The target was the HTH crp-type domain-containing protein from Pseudomonas sp. FW305-BF6.

Target sequence (residues cited without a prefix): METRVLTMLRQLATAYGTETKKGVTITIPFTHQELAYVIGSSRVSVSYVMNDLCEKGIIEKQKGRYTILRSS

Starting antibody Fv (heavy chain H: and light chain L:, each numbered sequentially): VH: EVQLVESGGGLVQPKGSLKLSCAASGFTFSDFSMNWVRQAPGKGLEWVARIKRKSVNYATYYADSVKDRFTISRDDSQSMLYLQMNNLKTEDTAMYYCVRTRLLSSGASADEQREYWGQGTLVTVSA VL: DIQMTQSTSSLSASLGDRVTISCRASQDVNYILNWYQQKPDGTVKVLIYYAKELASGVPSRFSGSGSGTDYSLTISNLEQEDIATYFCQQRDDYPWTFGGGTKLEIK

Predicted complex (target, then binder):
């Protein structure tokens, strides 16, 4: 599941991403329900994966936008 | 036992500066992300700032009300968390709490998966 | 910024009662919501992570529920030690924000 979420986020970053000092910010809004629909999973499961990715330092959410963080 | 002990509070005039400290013990400090949370007298809780652990490049985040005036920092070798507060305003008057956020990695102990709060240190900004 | 609203600022209840404290977010917080207890002496501890996960050492009479923008903390079989102020906090989006608190008193 995490791999599918990351793949989707990277596709969104390729299509709608803007480079920043921290990484690539996805410039469009999207909901966890929309991700869940595409992945074939529940919104609750997607929300836990997204938060886990935040805590791992792979992504961050700030002011309503997600950034895929540049690795160290 | 996990302990978080804040210090450095006191009385300061507007536009002044103050540096808060939080001494951490009873856990591997460098493995945890840390926060400051404040509470103005008779008011609710307000998250102030966060600094993440070394493995995620010590990333920092601030509430808008303190951005560009406050700087969160840490010294992992001394197990210390800091909050440098500059250009203080009367609305910064509050009890300031040191907070350790839980560690969610597999293999983390029950204690490591728990959030801990310190007792707080009082900052009064008054003309 | 996500505004968190606890519409009830204070509650009064009897020992043994069941109470429910509400928290509403200005937008979907995706279950990433904690509940906190602040005792009268000022000490704060977490009760609930992720809307529903009971923190270690917290009595099972505490429970969390909700999704989207609407969340609740329920305390069953109230005990004297439950005299406290209860806060929700969202952690979905920086800046992290708390509700205004609900003070619980026992008659």
């Amino acid at each position: 599941m995490e791999t599918r979420v990351l793949t989707m986020l990277r596709q969104l970053a390729t299509a709608y991403g803007t480079e920043t000092k921290k990484g690539v910010t996805i410039t469009i809004p999207f909901t966890h329900q929309e991700l869940a629909y595409v992945i074939g999973s529940s919104r609750v499961s997607v929300s836990y994966v997204m938060n886990d990715l935040c805590e791992k330092g792979i992504i961050e959410k700030q002011k309503g936008r997600y950034t895929i963080l540049r690795s160290s | 036992e996990v302990q978080l002990v804040e210090s450095g509070g006191g009385l300061v005039q507007p536009k002044g500066s103050l540096k808060l400290s939080c001494a951490a013990s009873g856990f591997t400090f460098s493995d945890f992300s840390m926060n400051w949370v404040r509470q103005a007298p008779g008011k609710g809780l307000e998250w102030v700032a966060r600094i993440k652990r070394k493995s995620v490049n010590y990333a920092t985040y601030y509430a808008d009300s303190v951005k560009d005036r406050f700087t969160i920092s840490r010294d992992d070798s001394q197990s210390m968390l800091y909050l440098q507060m500059n250009n203080l305003k009367t609305e910064d008057t509050a009890m300031y709490y040191c907070v350790r956020t839980r560690l969610l990695s597999s293999g983390a102990s029950a204690d490591e998966q728990r959030e801990y709060w310190g007792q707080g240190t009082l900052v009064t900004v008054s003309a | 910024d996500i505004q968190m609203t606890q519409s009830t600022s204070s509650l009064s209840a009897s020992l043994g009662d069941r109470v429910t404290i509400s928290c509403r977010a200005s937008q979907d917080v995706n279950y990433i919501l904690n509940w906190y207890q602040q005792k009268p002496d000022g000490t704060v501890k977490v009760l609930i992570y992720y809307a529903k996960e009971l923190a270690s050492g917290v009595p099972s009479r505490f429970s969390g529920s909700g999704s989207g923008t609407d969340y609740s903390l329920t305390i069953s079989n109230l005990e004297q030690e439950d005299i406290a102020t209860y806060f929700c906090q969202q952690r979905d989006d920086y800046p992290w924000t708390f509700g205004g608190g609900t003070k619980l008193e026992i008659k």

All structures were modeled rather than measured, so every binding effect is a prediction.

The first design placed proline at H:Val56, a CDR-H2 residue that rested against Gly57. It underperformed the starting antibody in silico. No reliable binding mode emerged, possibly because proline constrained the loop backbone.

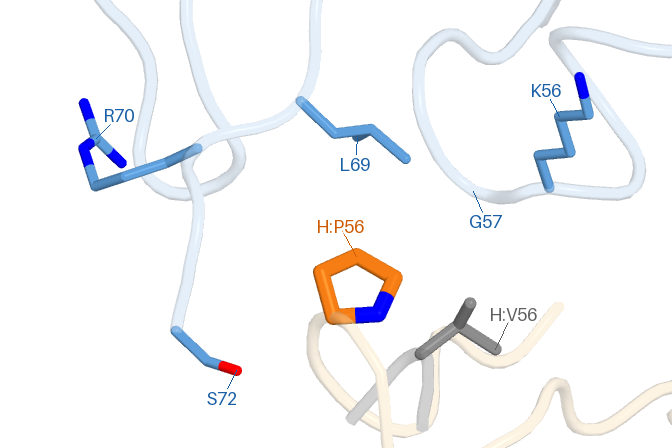
Proline in place of H:Val56 near Lys56 and Gly57, with the old side chain gray, the new one orange and target residues blue. These views use one predicted model apiece and draw its polar contacts as dashes; the text goes by what most predictions agree on, which may be fewer bonds.

Glutamine was tested in place of L:Asn30, which lay against His32 and hydrogen-bonded to it from CDR-L1. This design ranked lower than the start. Its placement was uncertain, and the longer amide may have fitted poorly.

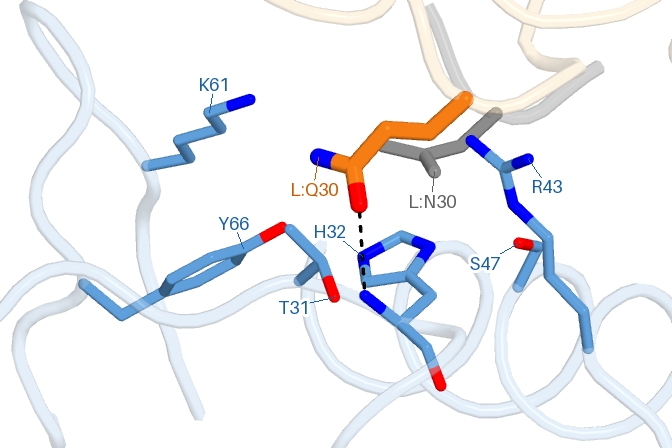
Glutamine in place of L:Asn30, with His32 and Arg43.

Proline in place of H:Gly107 (CDR-H3) was combined with arginine in place of L:Lys52 (CDR-L2). Neither original residue touched the target consistently. The pair was computed to be favorable and became the current lead. The arginine grazed Val44, while the proline made no steady contact. These contacts explained little, and neither mutation could be credited alone.

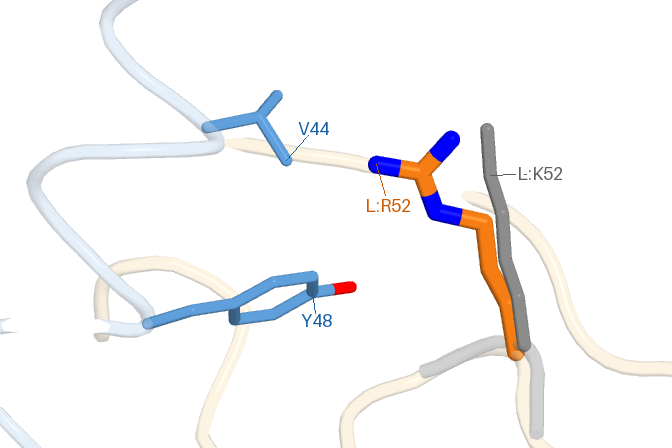
Arginine in place of L:Lys52, with Val44 and Tyr48.

Histidine in place of L:Ile32 was paired with arginine in place of L:Asp93. The CDR-L1 isoleucine had contacted Asn51, while the CDR-L3 aspartate lay along Lys61, Gln62 and Lys63 and hydrogen-bonded to the backbone from Gln62 to Gly64. The combination was predicted to be severely damaging. The complex could not be modeled reliably. A positive charge among target lysines was one plausible cause.

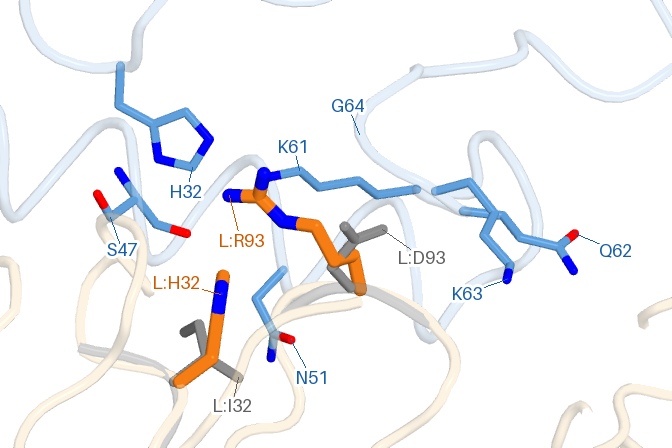
Histidine in place of L:Ile32 and arginine in place of L:Asp93, overlaid on the earlier pose, with Asn51, Lys61 and Lys63.

The same residues, with the same contacts, were next exchanged for amides: asparagine in place of L:Ile32 and glutamine in place of L:Asp93. This design ranked far below the current lead. Its binding mode was also unresolved, suggesting that added positive charge was not the only way to disrupt these sites.

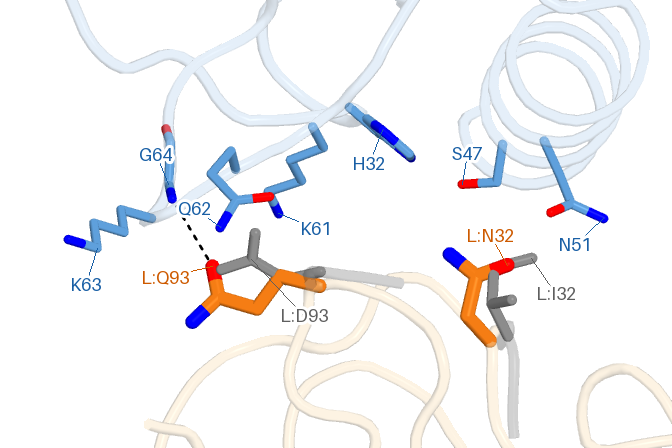
Asparagine in place of L:Ile32 and glutamine in place of L:Asp93, with Asn51, Lys61 and Lys63.

Threonine was introduced in place of L:Tyr50, a CDR-L2 residue that touched Tyr48 and Asn51 and hydrogen-bonded to the latter. The design outperformed the current lead in silico and replaced it. Threonine sat against Tyr48 and bonded to it through its own backbone. Tyr48 also gained contact with L:Tyr31 and a hydrogen bond from L:Arg52, so the smaller residue probably let these loops settle around it.

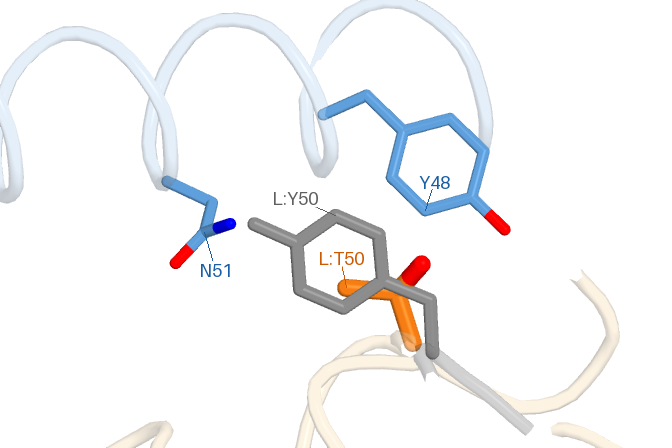
Threonine in place of L:Tyr50, with Tyr48 and Asn51.

Phenylalanine in place of L:Tyr31, which contacted Val44, Ser47 and Tyr48, was tested with asparagine in place of L:Asp93, which lined the Lys61 to Gly64 segment. A much weaker binder was expected. The ring shifted from Tyr48 toward Arg43, and L:Thr50 lost its hydrogen bond. Asparagine lost the backbone bond to Gln62 and the packing against Lys63. Removal of either the hydroxyl or the charge could have been responsible.

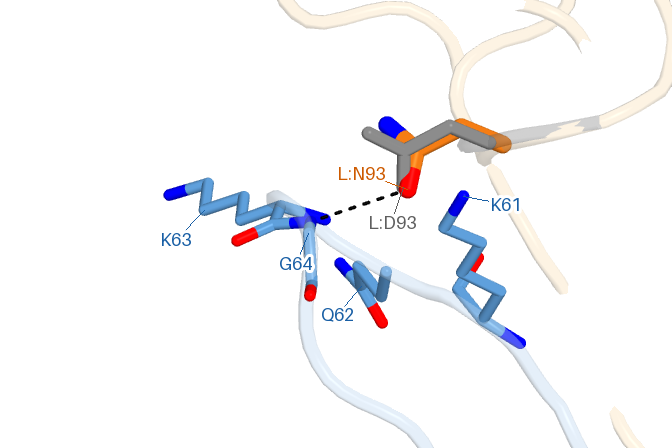
Asparagine in place of L:Asp93, with Lys61 through Gly64.

Glutamine alone was then placed at L:Ile32, which by now touched both Tyr48 and Asn51. The mutation was computed to be strongly unfavorable. Glutamine hydrogen-bonded to Asn51, and L:Asn30 to His32, but Tyr48 lost both this position's contact and its bond to L:Arg52. The new polar contacts apparently could not replace the isoleucine's fit.

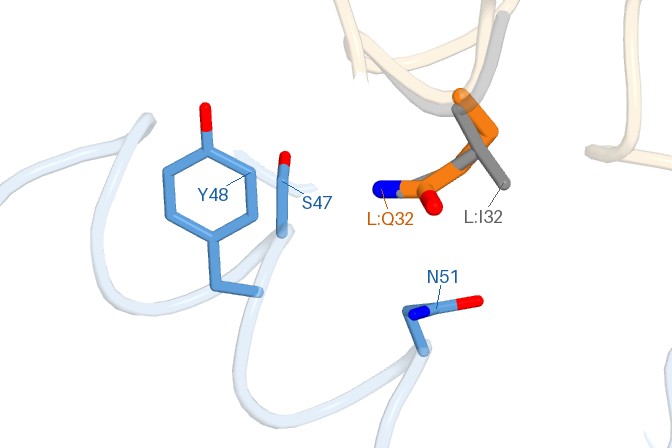
Glutamine in place of L:Ile32, with Tyr48 and Asn51.

Methionine was tested in place of H:Lys52, which hydrogen-bonded from CDR-H2 to the Cys54 backbone. Predicted to be highly advantageous, this design became the current lead. Methionine only brushed Cys54, Glu55 and Gly57, but H:Lys54 and H:Ser55 formed backbone hydrogen bonds with Ser72, and H:Asn57 bonded to the Arg70 backbone. A flexible, uncharged side chain may have let the loop reach the target's C-terminal tail.

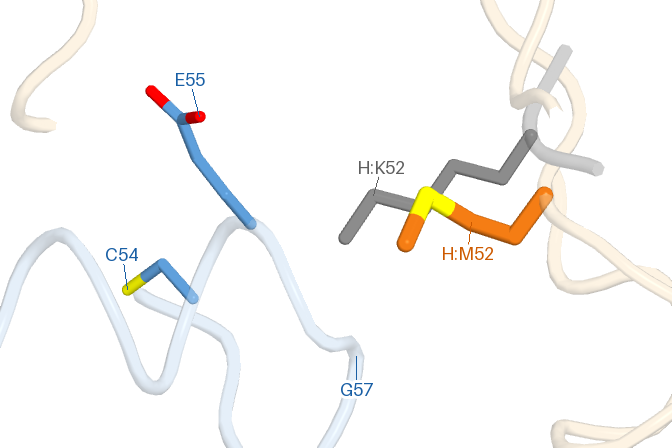
Methionine in place of H:Lys52, with Cys54, Glu55 and Gly57.

Serine in place of L:Asp92 removed a CDR-L3 carboxylate that formed a salt bridge with Lys61. The design ranked far lower. Serine scarcely reached Lys61, and L:Asp93 took over the salt bridge while losing its hold on Lys63. Both aspartates therefore seemed necessary to engage this basic segment fully.

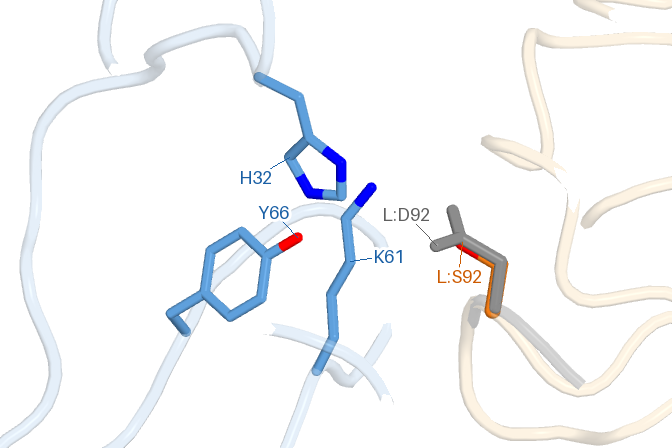
Serine in place of L:Asp92, with His32, Lys61 and Tyr66.

Phenylalanine was introduced in place of L:Tyr94, which lay against Gln62 and paired its backbone with those of Lys61 and Lys63. It underperformed in silico. All these contacts persisted, and H:Arg102 gained a salt bridge with Glu55, leaving the cost of losing the hydroxyl unexplained.

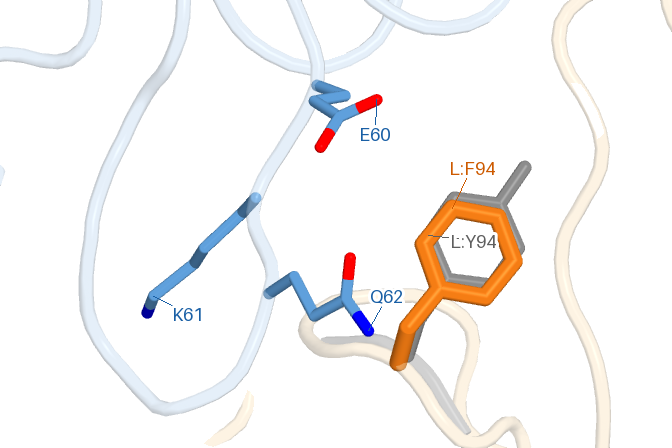
Phenylalanine in place of L:Tyr94, with Glu60, Lys61 and Gln62.

Proline was placed at L:Tyr31, whose ring covered Val44 and Ser47. The mutation was predicted to be very damaging. Proline touched only Arg43, and although CDR-H3 gained contacts with Asn51 and Asp52, the CDR-H2 bonds to Arg70 and Ser72 disappeared. Loss of the ring or a stiffer loop may have shifted the whole antibody.

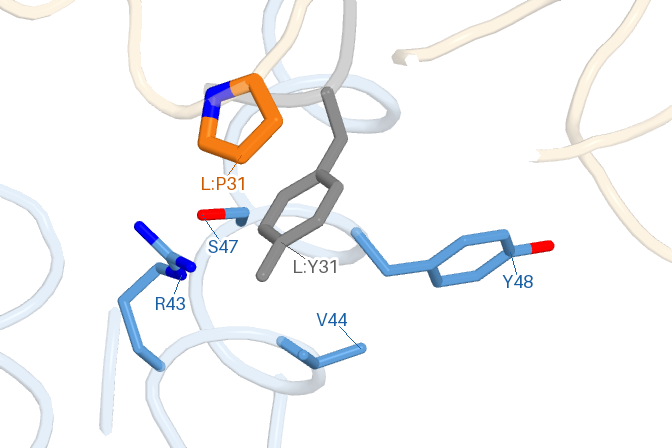
Proline in place of L:Tyr31, with Arg43, Val44 and Ser47.

Tyrosine was tested in place of H:Arg102, a CDR-H3 residue in marginal contact with Glu55. The result was computed to be unfavorable. Tyrosine made similarly faint contact, H:Ser105 bonded to Asp52, and L:Tyr31 lost Ser47. A positive charge may have suited this acidic patch even without a steady salt bridge.

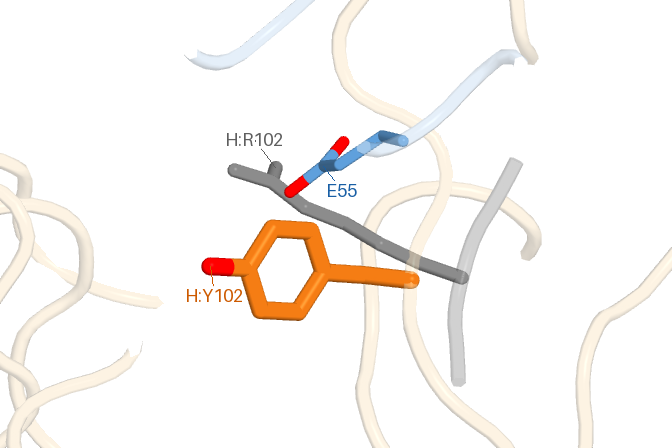
Tyrosine in place of H:Arg102, with Glu55.

Tyrosine was restored in place of L:Thr50, which contacted and hydrogen-bonded to Tyr48. The reversion ranked lower than the current lead. The bond to Asn51 returned, but L:Arg52 lost its bond to Tyr48 and L:Tyr31 left Ser47. This supported the inference that bulk here hindered neighboring contacts.

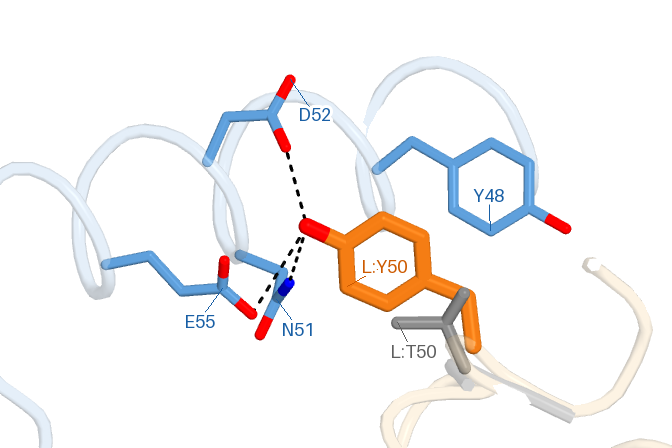
Tyrosine in place of L:Thr50, with Tyr48 and Asn51.

Tyrosine was also tried in place of H:Met52, which lightly touched Cys54, Glu55 and Gly57. This design was expected to be a weaker binder. Tyrosine lay against Gly57 and bonded to the Cys54 backbone, as lysine had, while L:Tyr31 lost Ser47. That backbone bond thus appeared less useful than methionine's pliable, nonpolar fit.

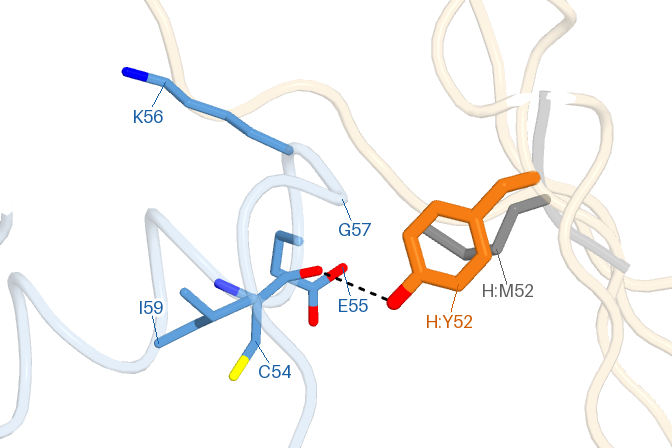
Tyrosine in place of H:Met52, with Cys54, Glu55 and Gly57.

Isoleucine was introduced in place of L:Asn30, which now touched His32 and hydrogen-bonded to Arg43. It underperformed by a wide margin in silico. No dependable binding mode was found. Together with the glutamine result, this suggested that the site needed both polarity and a short reach.

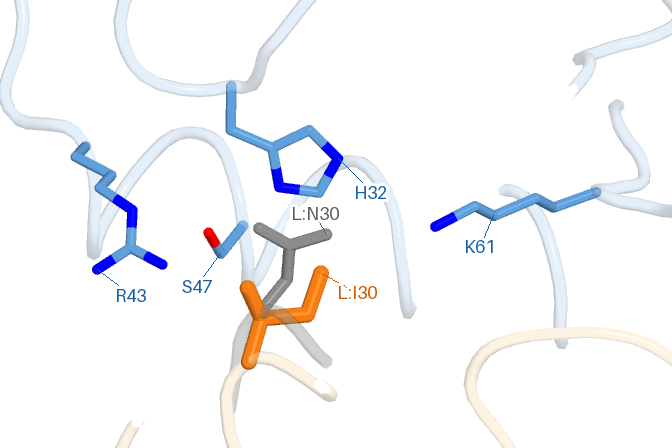
Isoleucine in place of L:Asn30, with His32 and Arg43.

Leucine in place of L:Ile32 changed only the branching of the side chain against Asn51. The design ranked far lower. The Asn51 contact remained, but the distant CDR-H2 bonds to Arg70 and Ser72 were lost. Isoleucine's precise shape, beyond its hydrophobicity, probably helped orient the antibody.

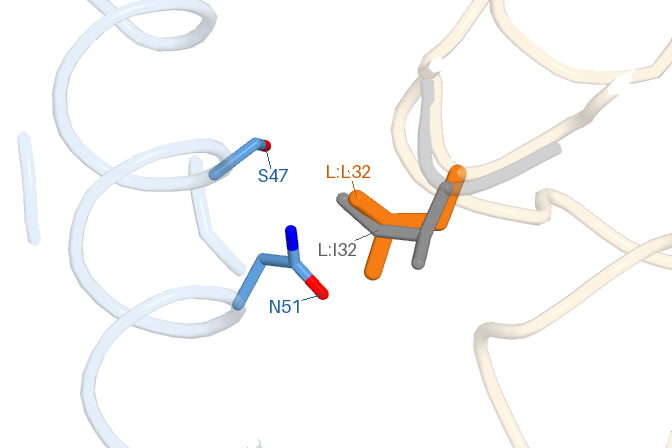
Leucine in place of L:Ile32, with Ser47 and Asn51.

Serine was tested in place of L:Arg52, which hydrogen-bonded to Tyr48. The mutation was predicted to be damaging. Serine made only slight contact with Tyr48, and L:Thr50 no longer rested against it. Arginine's reach and hydrogen bonding likely helped hold that ring in position.

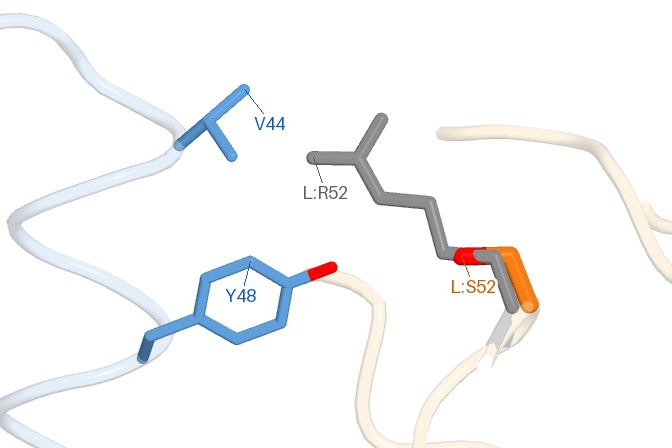
Serine in place of L:Arg52, with Val44 and Tyr48.

The best design overall carried methionine in place of H:Lys52, proline in place of H:Gly107, threonine in place of L:Tyr50 and arginine in place of L:Lys52. It ranked far higher than the starting antibody, with a confidently modeled interface.

Final sequence: VH: EVQLVESGGGLVQPKGSLKLSCAASGFTFSDFSMNWVRQAPGKGLEWVARIMRKSVNYATYYADSVKDRFTISRDDSQSMLYLQMNNLKTEDTAMYYCVRTRLLSSPASADEQREYWGQGTLVTVSA VL: DIQMTQSTSSLSASLGDRVTISCRASQDVNYILNWYQQKPDGTVKVLIYTARELASGVPSRFSGSGSGTDYSLTISNLEQEDIATYFCQQRDDYPWTFGGGTKLEIK

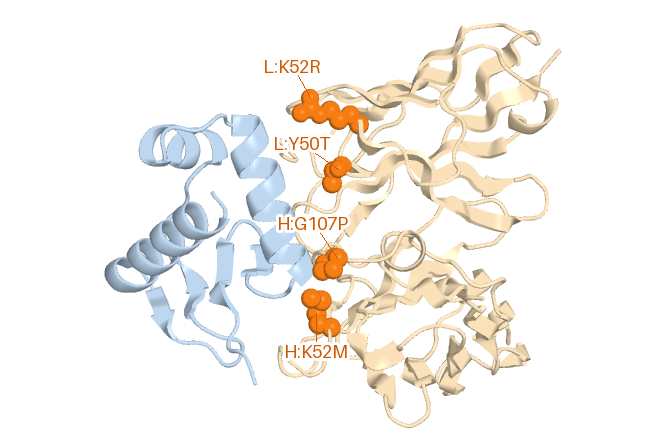
The final complex, with the target pale blue, the antibody pale orange and side chains differing from the start as orange spheres.

For the helical surface from Arg43 to Asn51, the predictions favored a short amide at L:Asn30, a ring at L:Tyr31 and the specific branching of L:Ile32, with small L:Thr50 and long L:Arg52 engaging Tyr48. Along Lys61 to Gly64, they favored acidic L:Asp92 and the backbone-paired L:Tyr94 with its hydroxyl. They also supported keeping L:Asp93, although it was never mutated alone. Untested salt bridges linked H:Asp64 and L:Asp1 to Lys63, and L:Asp28 to Arg43. In the heavy chain, flexible, nonpolar H:Met52 was preferred, accompanying CDR-H2 bonds to the target's tail, as was basic H:Arg102 near Glu55. The predictions argued against proline at H:Val56 or L:Tyr31, tyrosine at L:Thr50 or H:Met52, removal of negative charge beside Lys61, and even conservative changes to L:Asn30 or L:Ile32.